# Shaping a nanobody to a DUF4333 domain

Our target was a DUF4333 domain-containing protein from the Micrococcaceae, and the sequence may represent just one domain of it. The binding site was a mostly helical surface, mixing nonpolar and charged side chains, with a strand and several loops nearby.

Target sequence: MQAPITSTILAVAIAAAGGSYVLEDGINKAHLHNLTADVENCRLELTADFGFTGGHRTQAQASAEVAACKVSSGTLLTVRVAPGGYDYSITGTSVDLPGYTATMDTAAGGGIVIAPPAA

Starting nanobody, numbered sequentially and not by an antibody scheme: QVQLQESGGGLVQAGGSLRLTCALSERLTSNQYPGWFRQPPGKEREFVASLSSSGSRAHYTDSVKGRFTISRDNAENTLYLQMNSLKTEDTAVYYCAALRVLSGSGDDLEFYWGQGTQVTVSS

Predicted complex (target, then binder):
């Protein structure tokens, strides 16, 4: 009996399963969990930073804030702030998941989208 | 639901120091972020300082950088604001705050406020 699909993270991983990455082995699943958690935890930190300061940041401010996020070994996070400074996206990559990206975009509702390597 | 209570306000001469304390009714969860705001006389409440969830990174409004330090003690469920080199423009009611960031579509924020403590800086 499958556990119910929780939040956007699980739904995105299932949607990305049209590639083969999710079903390969438990190692890929654990690495994917770590990458998505790194993005989500950093997103929460930025959301708090934006929330305390009136809802917008410059690219430089957001980049410094993302650089300070604690992440799993091998994870790299980057951020792009949309024009106006209110919306942003965080993209994560991991040396343990070559070619994969995990992206959270506030303008798209804040869910994490997993993109497997290009075919 | 976390409740917050400030203490340590009072009257102090310019150049002096004061430490505000905020007692939290429970430990903050990883999606709750502590901070301080203030409301100067006749003005709207304004941001002063905040902490990351780990407490390792702090943000400050420009007018207090280098003079104020936010910190917390998780064992005591206590948030602090150390205020040094106080100026008359620091006179305000100071509020402890916790910001809860709700997951989902990304815009759900909830502020929890203390009752406020008066800080008056005389020249």
């Amino acid at each position: 009996m499958q556990a119910p699909i929780t939040s956007t993270i699980l739904a995105v991983a299932i949607a990305a399963a049209g590639g083969s990455y999710v079903l390969e082995d438990g190692i890929n699943k654990a690495h994917l969990h770590n990458l998505t958690a790194d993005v989500e935890n950093c997103r929460l930190e930025l959301t708090a930073d934006f929330g305390f300061t009136g809802g917008h940041r410059t690219q430089a401010q957001a980049s410094a804030e993302v650089a300070a996020c604690k992440v799993s070994s091998g994870t790299l996070l980057t951020v792009r702030v949309a024009p106006g400074g209110y919306d942003y996206s965080i993209t994560g990559t991991s040396v343990d998941l070559p070619g994969y990206t995990a992206t959270m975009d506030t303008a798209a509702g804040g869910g994490i989208v997993i993109a497997p390597p290009a075919a | 639901q976390v409740q917050l209570q400030e203490s340590g306000g009072g009257l102090v001469q310019a150049g002096g120091s004061l430490r505000l304390t905020c007692a939290l009714s429970e430990r903050l969860t990883s999606n709750q972020y502590p901070g301080w705001f203030r409301q100067p006389p006749g003005k709207e409440r304004e941001f002063v300082a905040s902490l990351s969830s780990s407490g390792s990174r702090a943000h400050y409004t420009d007018s207090v950088k280098g003079r104020f330090t936010i910190s917390r003690d998780n064992a005591e469920n206590t948030l602090y604001l150390q205020m040094n080199s106080l100026k008359t423009e620091d006179t305000a009611v100071y509020y402890c705050a916790a910001l809860r960031v709700l997951s989902g579509s990304g815009d759900d924020l909830e502020f929890y406020w203390g009752q406020g403590t008066q800080v008056t800086v005389s020249s």

All structures here were modelled, and the effects of substitutions were judged by computed scoring of the interface, with no experimental measurement. A script chose the substitutions, all in the nanobody, and each mutant was built on and compared with the best design so far, the template.

In the starting model, the target's Phe52 was surrounded by the nanobody's Tyr33, Phe37, Phe47, Ser50, Leu99 and Phe111. Beside this cluster, CDR2 faced acidic residues: its Arg57 formed salt bridges with the target's Glu45 and Asp49, and its Ser53 hydrogen-bonded to Glu45.

## CDR1 and CDR3 along the target helix

The first mutant, Y33K/S103T/S105G, scored below the template. Tyr33 in CDR1 had rested against the target's Glu45, Ala48 and Phe52 and hydrogen-bonded to the backbone of Leu44, while the two CDR3 serines had made little contact. The mutant could not be placed reliably on the target. Trading a ring for a flexible, charged chain was a plausible cause, although the substitutions were not separated.

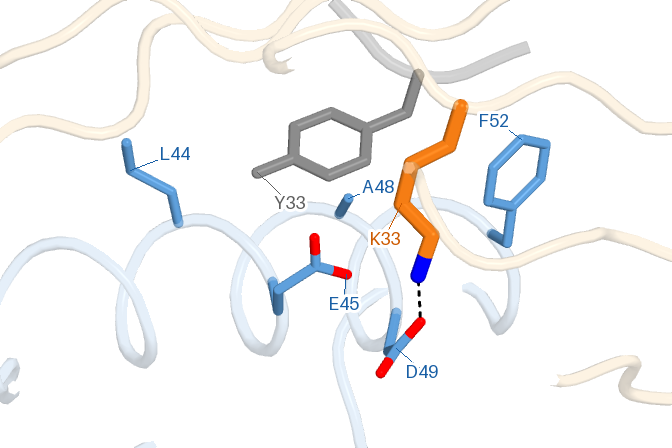
Y33K, with the old side chain in gray, the new one in orange, and the target's Leu44, Glu45, Ala48, Asp49 and Phe52 in blue. Here and below, any dashes link polar atoms that lie close in one sampled model; the text counts only contacts that most of the models share.

L99Y, in CDR3, was disfavored by the calculation. Leu99 had fitted against the target's Ala48, Gly51 and Phe52, and with tyrosine no dependable binding mode emerged. Small target residues let a partner approach closely, so there may have been no room for a longer, rigid side chain.

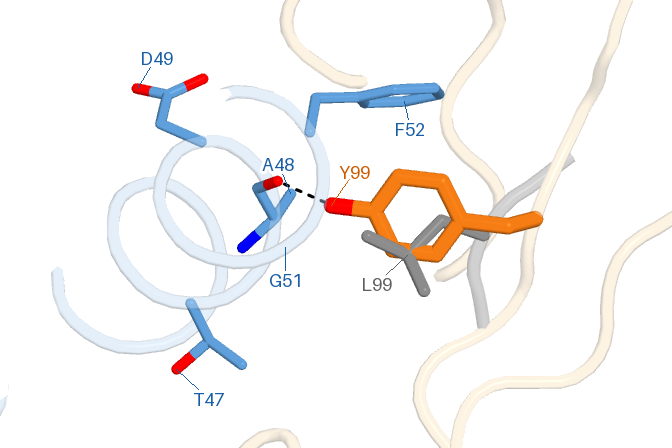
L99Y beside the target's Thr47, Ala48, Gly51 and Phe52.

S105V scored about level with the template and was not kept. Ser105 in CDR3 had no lasting contact, and valine only grazed the target's Gly109, presumably burying too little surface to matter. Elsewhere, the nanobody's His59 lost its hydrogen bond to the target's Glu65.

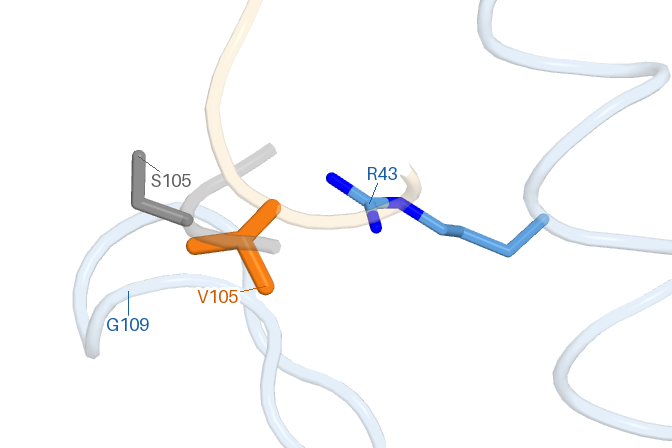
S105V near the target's Arg43 and Gly109.

L102R/L109G/F111L, all in CDR3, was predicted to weaken binding. Leu102 had made no consistent contact, Leu109 had brushed the target's Thr47 and Gly51, and Phe111 had leaned on Phe52. The mutant's position on the target was uncertain. Shrinking two nonpolar side chains may have loosened the cluster, though the new arginine could also have been responsible.

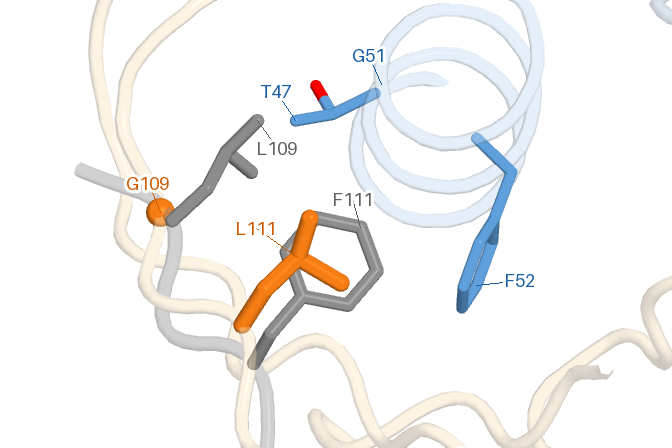
F111L and L109G with the target's Thr47, Gly51 and Phe52.

Y33F was computed to be favorable and became the template. Removing the hydroxyl gave up the hydrogen bond to the backbone of the target's Leu44, but the ring now lay against that residue while still meeting Glu45, Ala48 and Phe52. The bond from the nanobody's His59 to the target's Glu65 disappeared too. We can infer that this spot suited a plain aromatic ring: a buried hydroxyl has to shed its water, and a hydrogen bond does not always repay that cost.

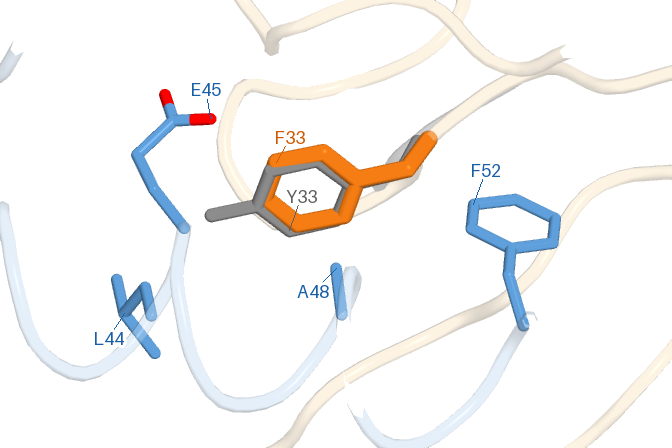
Y33F against the target's Leu44, Glu45, Ala48 and Phe52.

For S105R, the calculation showed essentially no change, and the template stayed. Serine had by now come within light touch of the target's Arg43 and Gly109, and arginine settled against Gly109. With valine and arginine both tolerated, this position appeared to ask little of its side chain.

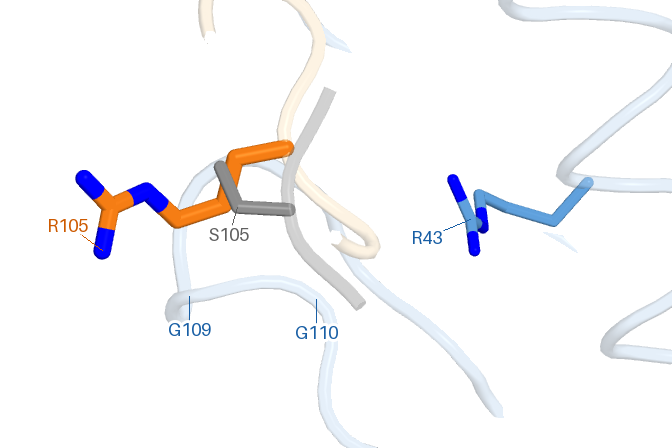
S105R near the target's Arg43, Gly109 and Gly110.

P34D/L109R was strongly disfavored. Pro34 in CDR1 had only skimmed the target's Phe52, as Leu109 had Thr47 and Gly51, yet the mutant yielded no trustworthy complex. Both substitutions brought charge to an uncharged patch, and losing proline may also have altered CDR1. Either could have been the cause.

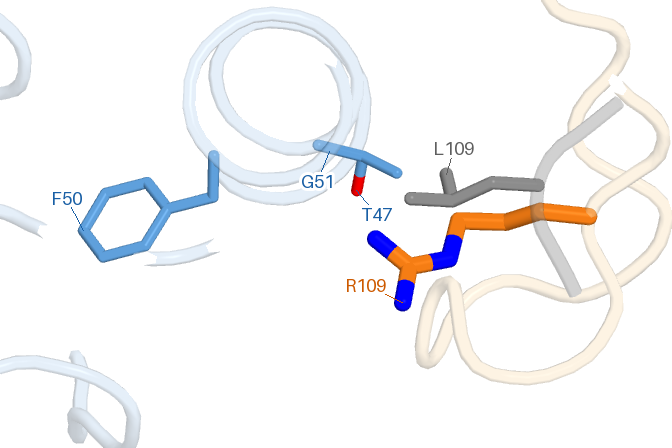
L109R next to the target's Thr47, Phe50 and Gly51.

## CDR2 and the rim of the site

G35N/S52R scored far below the template. Gly35 in CDR1 had lain just within reach of the target's Phe52, and Ser52 in CDR2 just within reach of Glu45. The model no longer settled on a clear arrangement. Arginine might seem a natural partner for glutamate, but both substitutions enlarged small residues, and crowding at either position was a possible explanation.

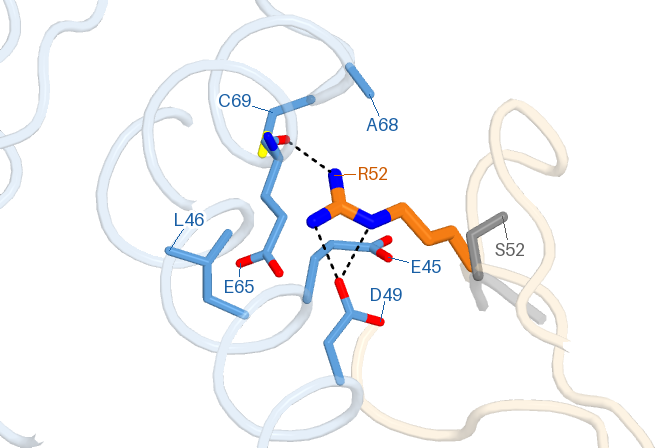
S52R among the target's Glu45, Leu46, Asp49 and Glu65.

H59G was computed to be roughly neutral and was not retained. His59 in CDR2 had touched and hydrogen-bonded to the target's Asp49, whereas glycine made no persistent contact. That bond seemed dispensable, perhaps because the nanobody's Arg57 already paired with the same carboxylate.

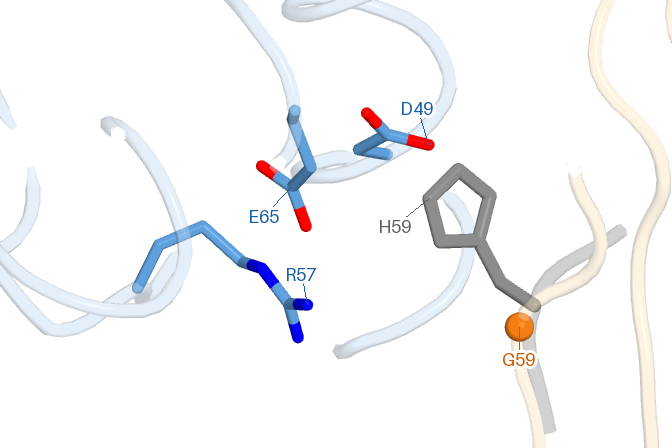
H59G with the target's Asp49, Arg57 and Glu65.

The calculation disfavored P34V/G104W. Valine touched the target's Phe52 as faintly as proline had. In CDR3, Gly104 had only grazed the target's Arg43 and Gly110, while tryptophan lay against Glu40 and Arg43, with a backbone hydrogen bond to the latter. These added contacts did not explain the decline; replacing proline or glycine may have disturbed a loop's preferred shape.

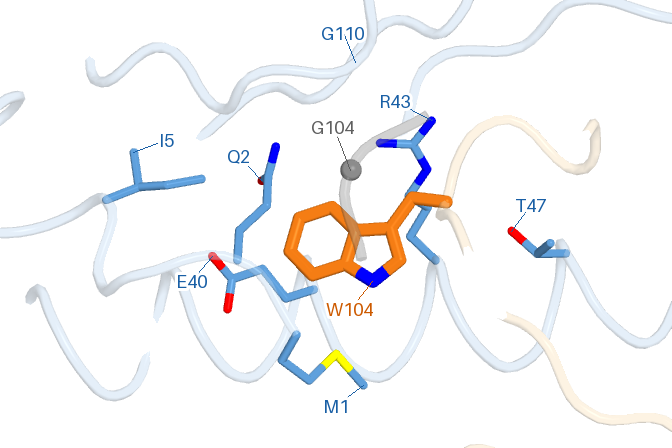
G104W near the target's Glu40, Arg43, Thr47 and Gly110.

S56D/S105R/D107N was predicted to strengthen binding, and all three substitutions were carried forward. Positions 56 and 107 had previously made no stable contact. Now Asp56 in CDR2 formed a salt bridge with the target's Lys70, while Asn107 in CDR3 hydrogen-bonded to the backbone of the target's Tyr86 and rested on its Thr106. The nanobody's Gly106 also gained a backbone hydrogen bond to the target's Arg43, and its Leu109 closed onto Thr47. Arg105 just brushed the target's Gly109 and had been neutral alone, so the gain probably came from one or both of the other substitutions.

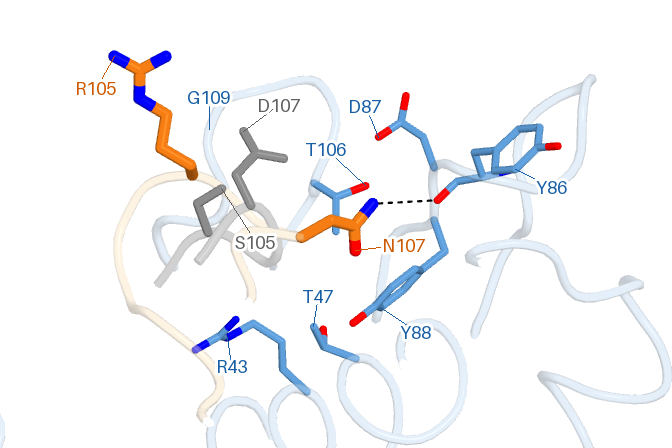
D107N and S105R with the target's Arg43, Tyr86, Tyr88, Thr106 and Gly109.

## The nonpolar face of the helix and its neighboring tyrosines

V101Y was computed to be highly unfavorable. Val101 in CDR3 had nestled against the target's Leu44, Thr47 and Ala48, and the tyrosine mutant could not be positioned with any certainty. As at position 99, a compact aliphatic residue apparently filled a space too tight for a ring.

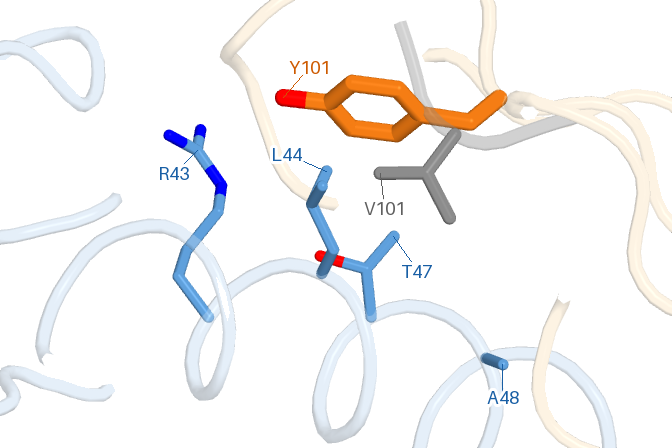
V101Y facing the target's Arg43, Leu44, Thr47 and Ala48.

F33I was predicted to weaken binding greatly. Phe33 had spanned the target's Leu44, Glu45, Ala48 and Phe52, while isoleucine left no convincing model of the complex. Nonpolar character alone did not seem sufficient. Taken with the tyrosine and the lysine-containing mutant, this suggested a need for a broad, flat ring.

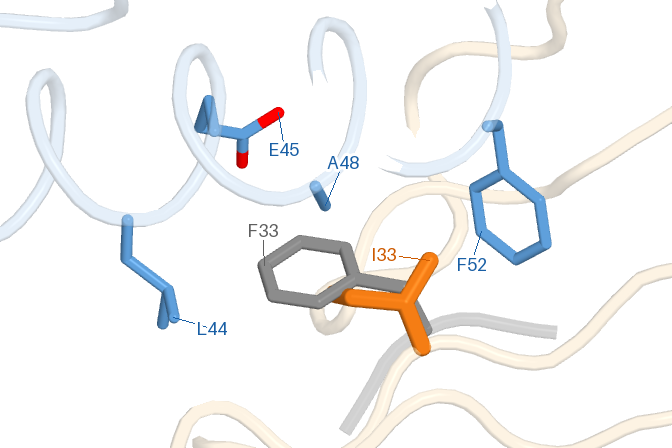
F33I beside the target's Leu44, Glu45, Ala48 and Phe52.

L109F scored above the template and replaced it. Leucine had rested on the target's Thr47, whereas phenylalanine lay over Gly51, where the absence of a side chain can let a ring approach the backbone. The nanobody's Asn107 also gained contact with the target's Phe50 and Tyr88, so part of the benefit may have come from reseating CDR3.

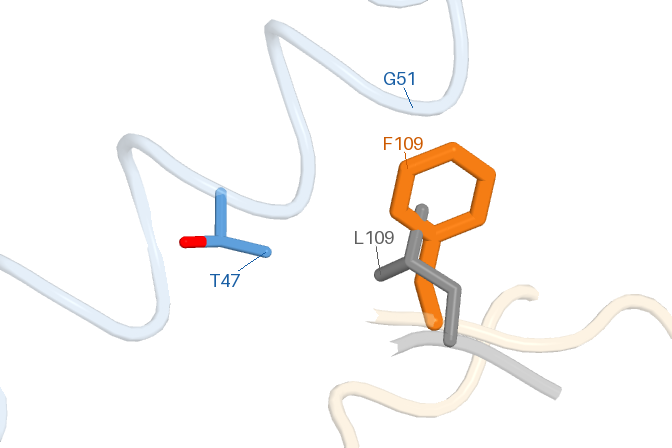
L109F with the target's Thr47 and Gly51.

H59N/N107L was favored by the calculation, and both substitutions were kept. Asn59 preserved the hydrogen bond to the target's Asp49, with less packing than histidine. Asn107 had touched the target's Phe50, Tyr88 and Thr106 and bonded to the Tyr86 backbone; leucine gave up that bond and the threonine contact, and sat among Thr47, Phe50, Tyr86 and Tyr88. Such an aromatic hollow should suit leucine, and position 59 had tolerated even glycine. That pointed toward N107L, although it was never tested alone.

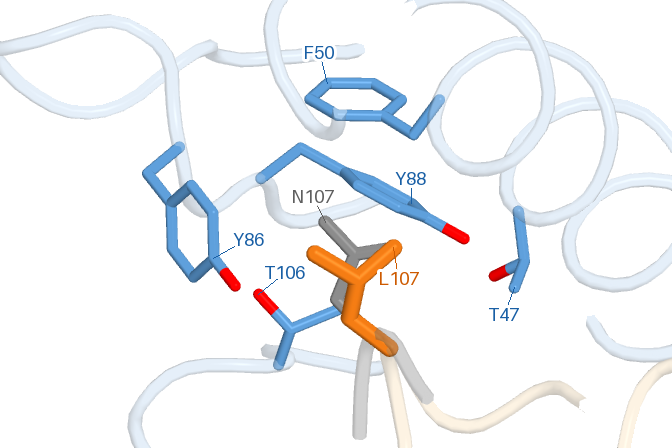
N107L among the target's Thr47, Phe50, Tyr86, Tyr88 and Thr106.

## What the target asked of a binder

The best design carried Y33F/S56D/H59N/S105R/D107L/L109F. It scored far above the starting nanobody, and its interface was predicted with confidence.

Final sequence: QVQLQESGGGLVQAGGSLRLTCALSERLTSNQFPGWFRQPPGKEREFVASLSSSGDRANYTDSVKGRFTISRDNAENTLYLQMNSLKTEDTAVYYCAALRVLSGRGLDFEFYWGQGTQVTVSS

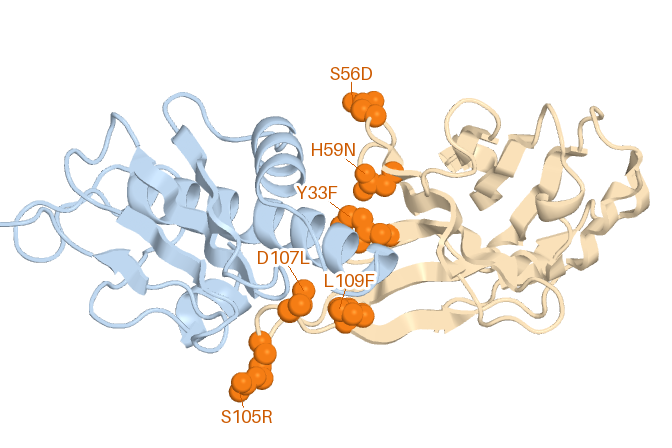
The whole final complex, with the target in pale blue, the nanobody in pale orange, and side chains that differ from the start as orange spheres.

The predictions favored a closely fitted nonpolar core around the target's Ala48 and Phe52. On the nanobody, that meant an aromatic ring at 33, preferably phenylalanine, and compact aliphatic residues at 99 and 101. The nanobody's Phe37, Phe47 and Phe111 completed the enclosure, though none was varied alone. The models also favored extending this surface through CDR3, with phenylalanine at 109 over the target's Gly51 and, less certainly, leucine at 107 among its aromatic residues.

On the polar side, the favored design kept the nanobody's Ser53 and Arg57, which were never varied, against the target's acidic helix, and added Asp56 opposite the target's Lys70. Nanobody positions 59 and 105 appeared permissive.

The calculations argued against tyrosine at 99 or 101 and against losing the ring at 33. With the caution due to combined substitutions, they also discouraged placing charge beside the core, replacing the nanobody's Pro34, and enlarging its Gly35, Ser52 or Gly104. Overall, they favored side chains shaped to this helix over added bulk or the preservation of every hydrogen bond.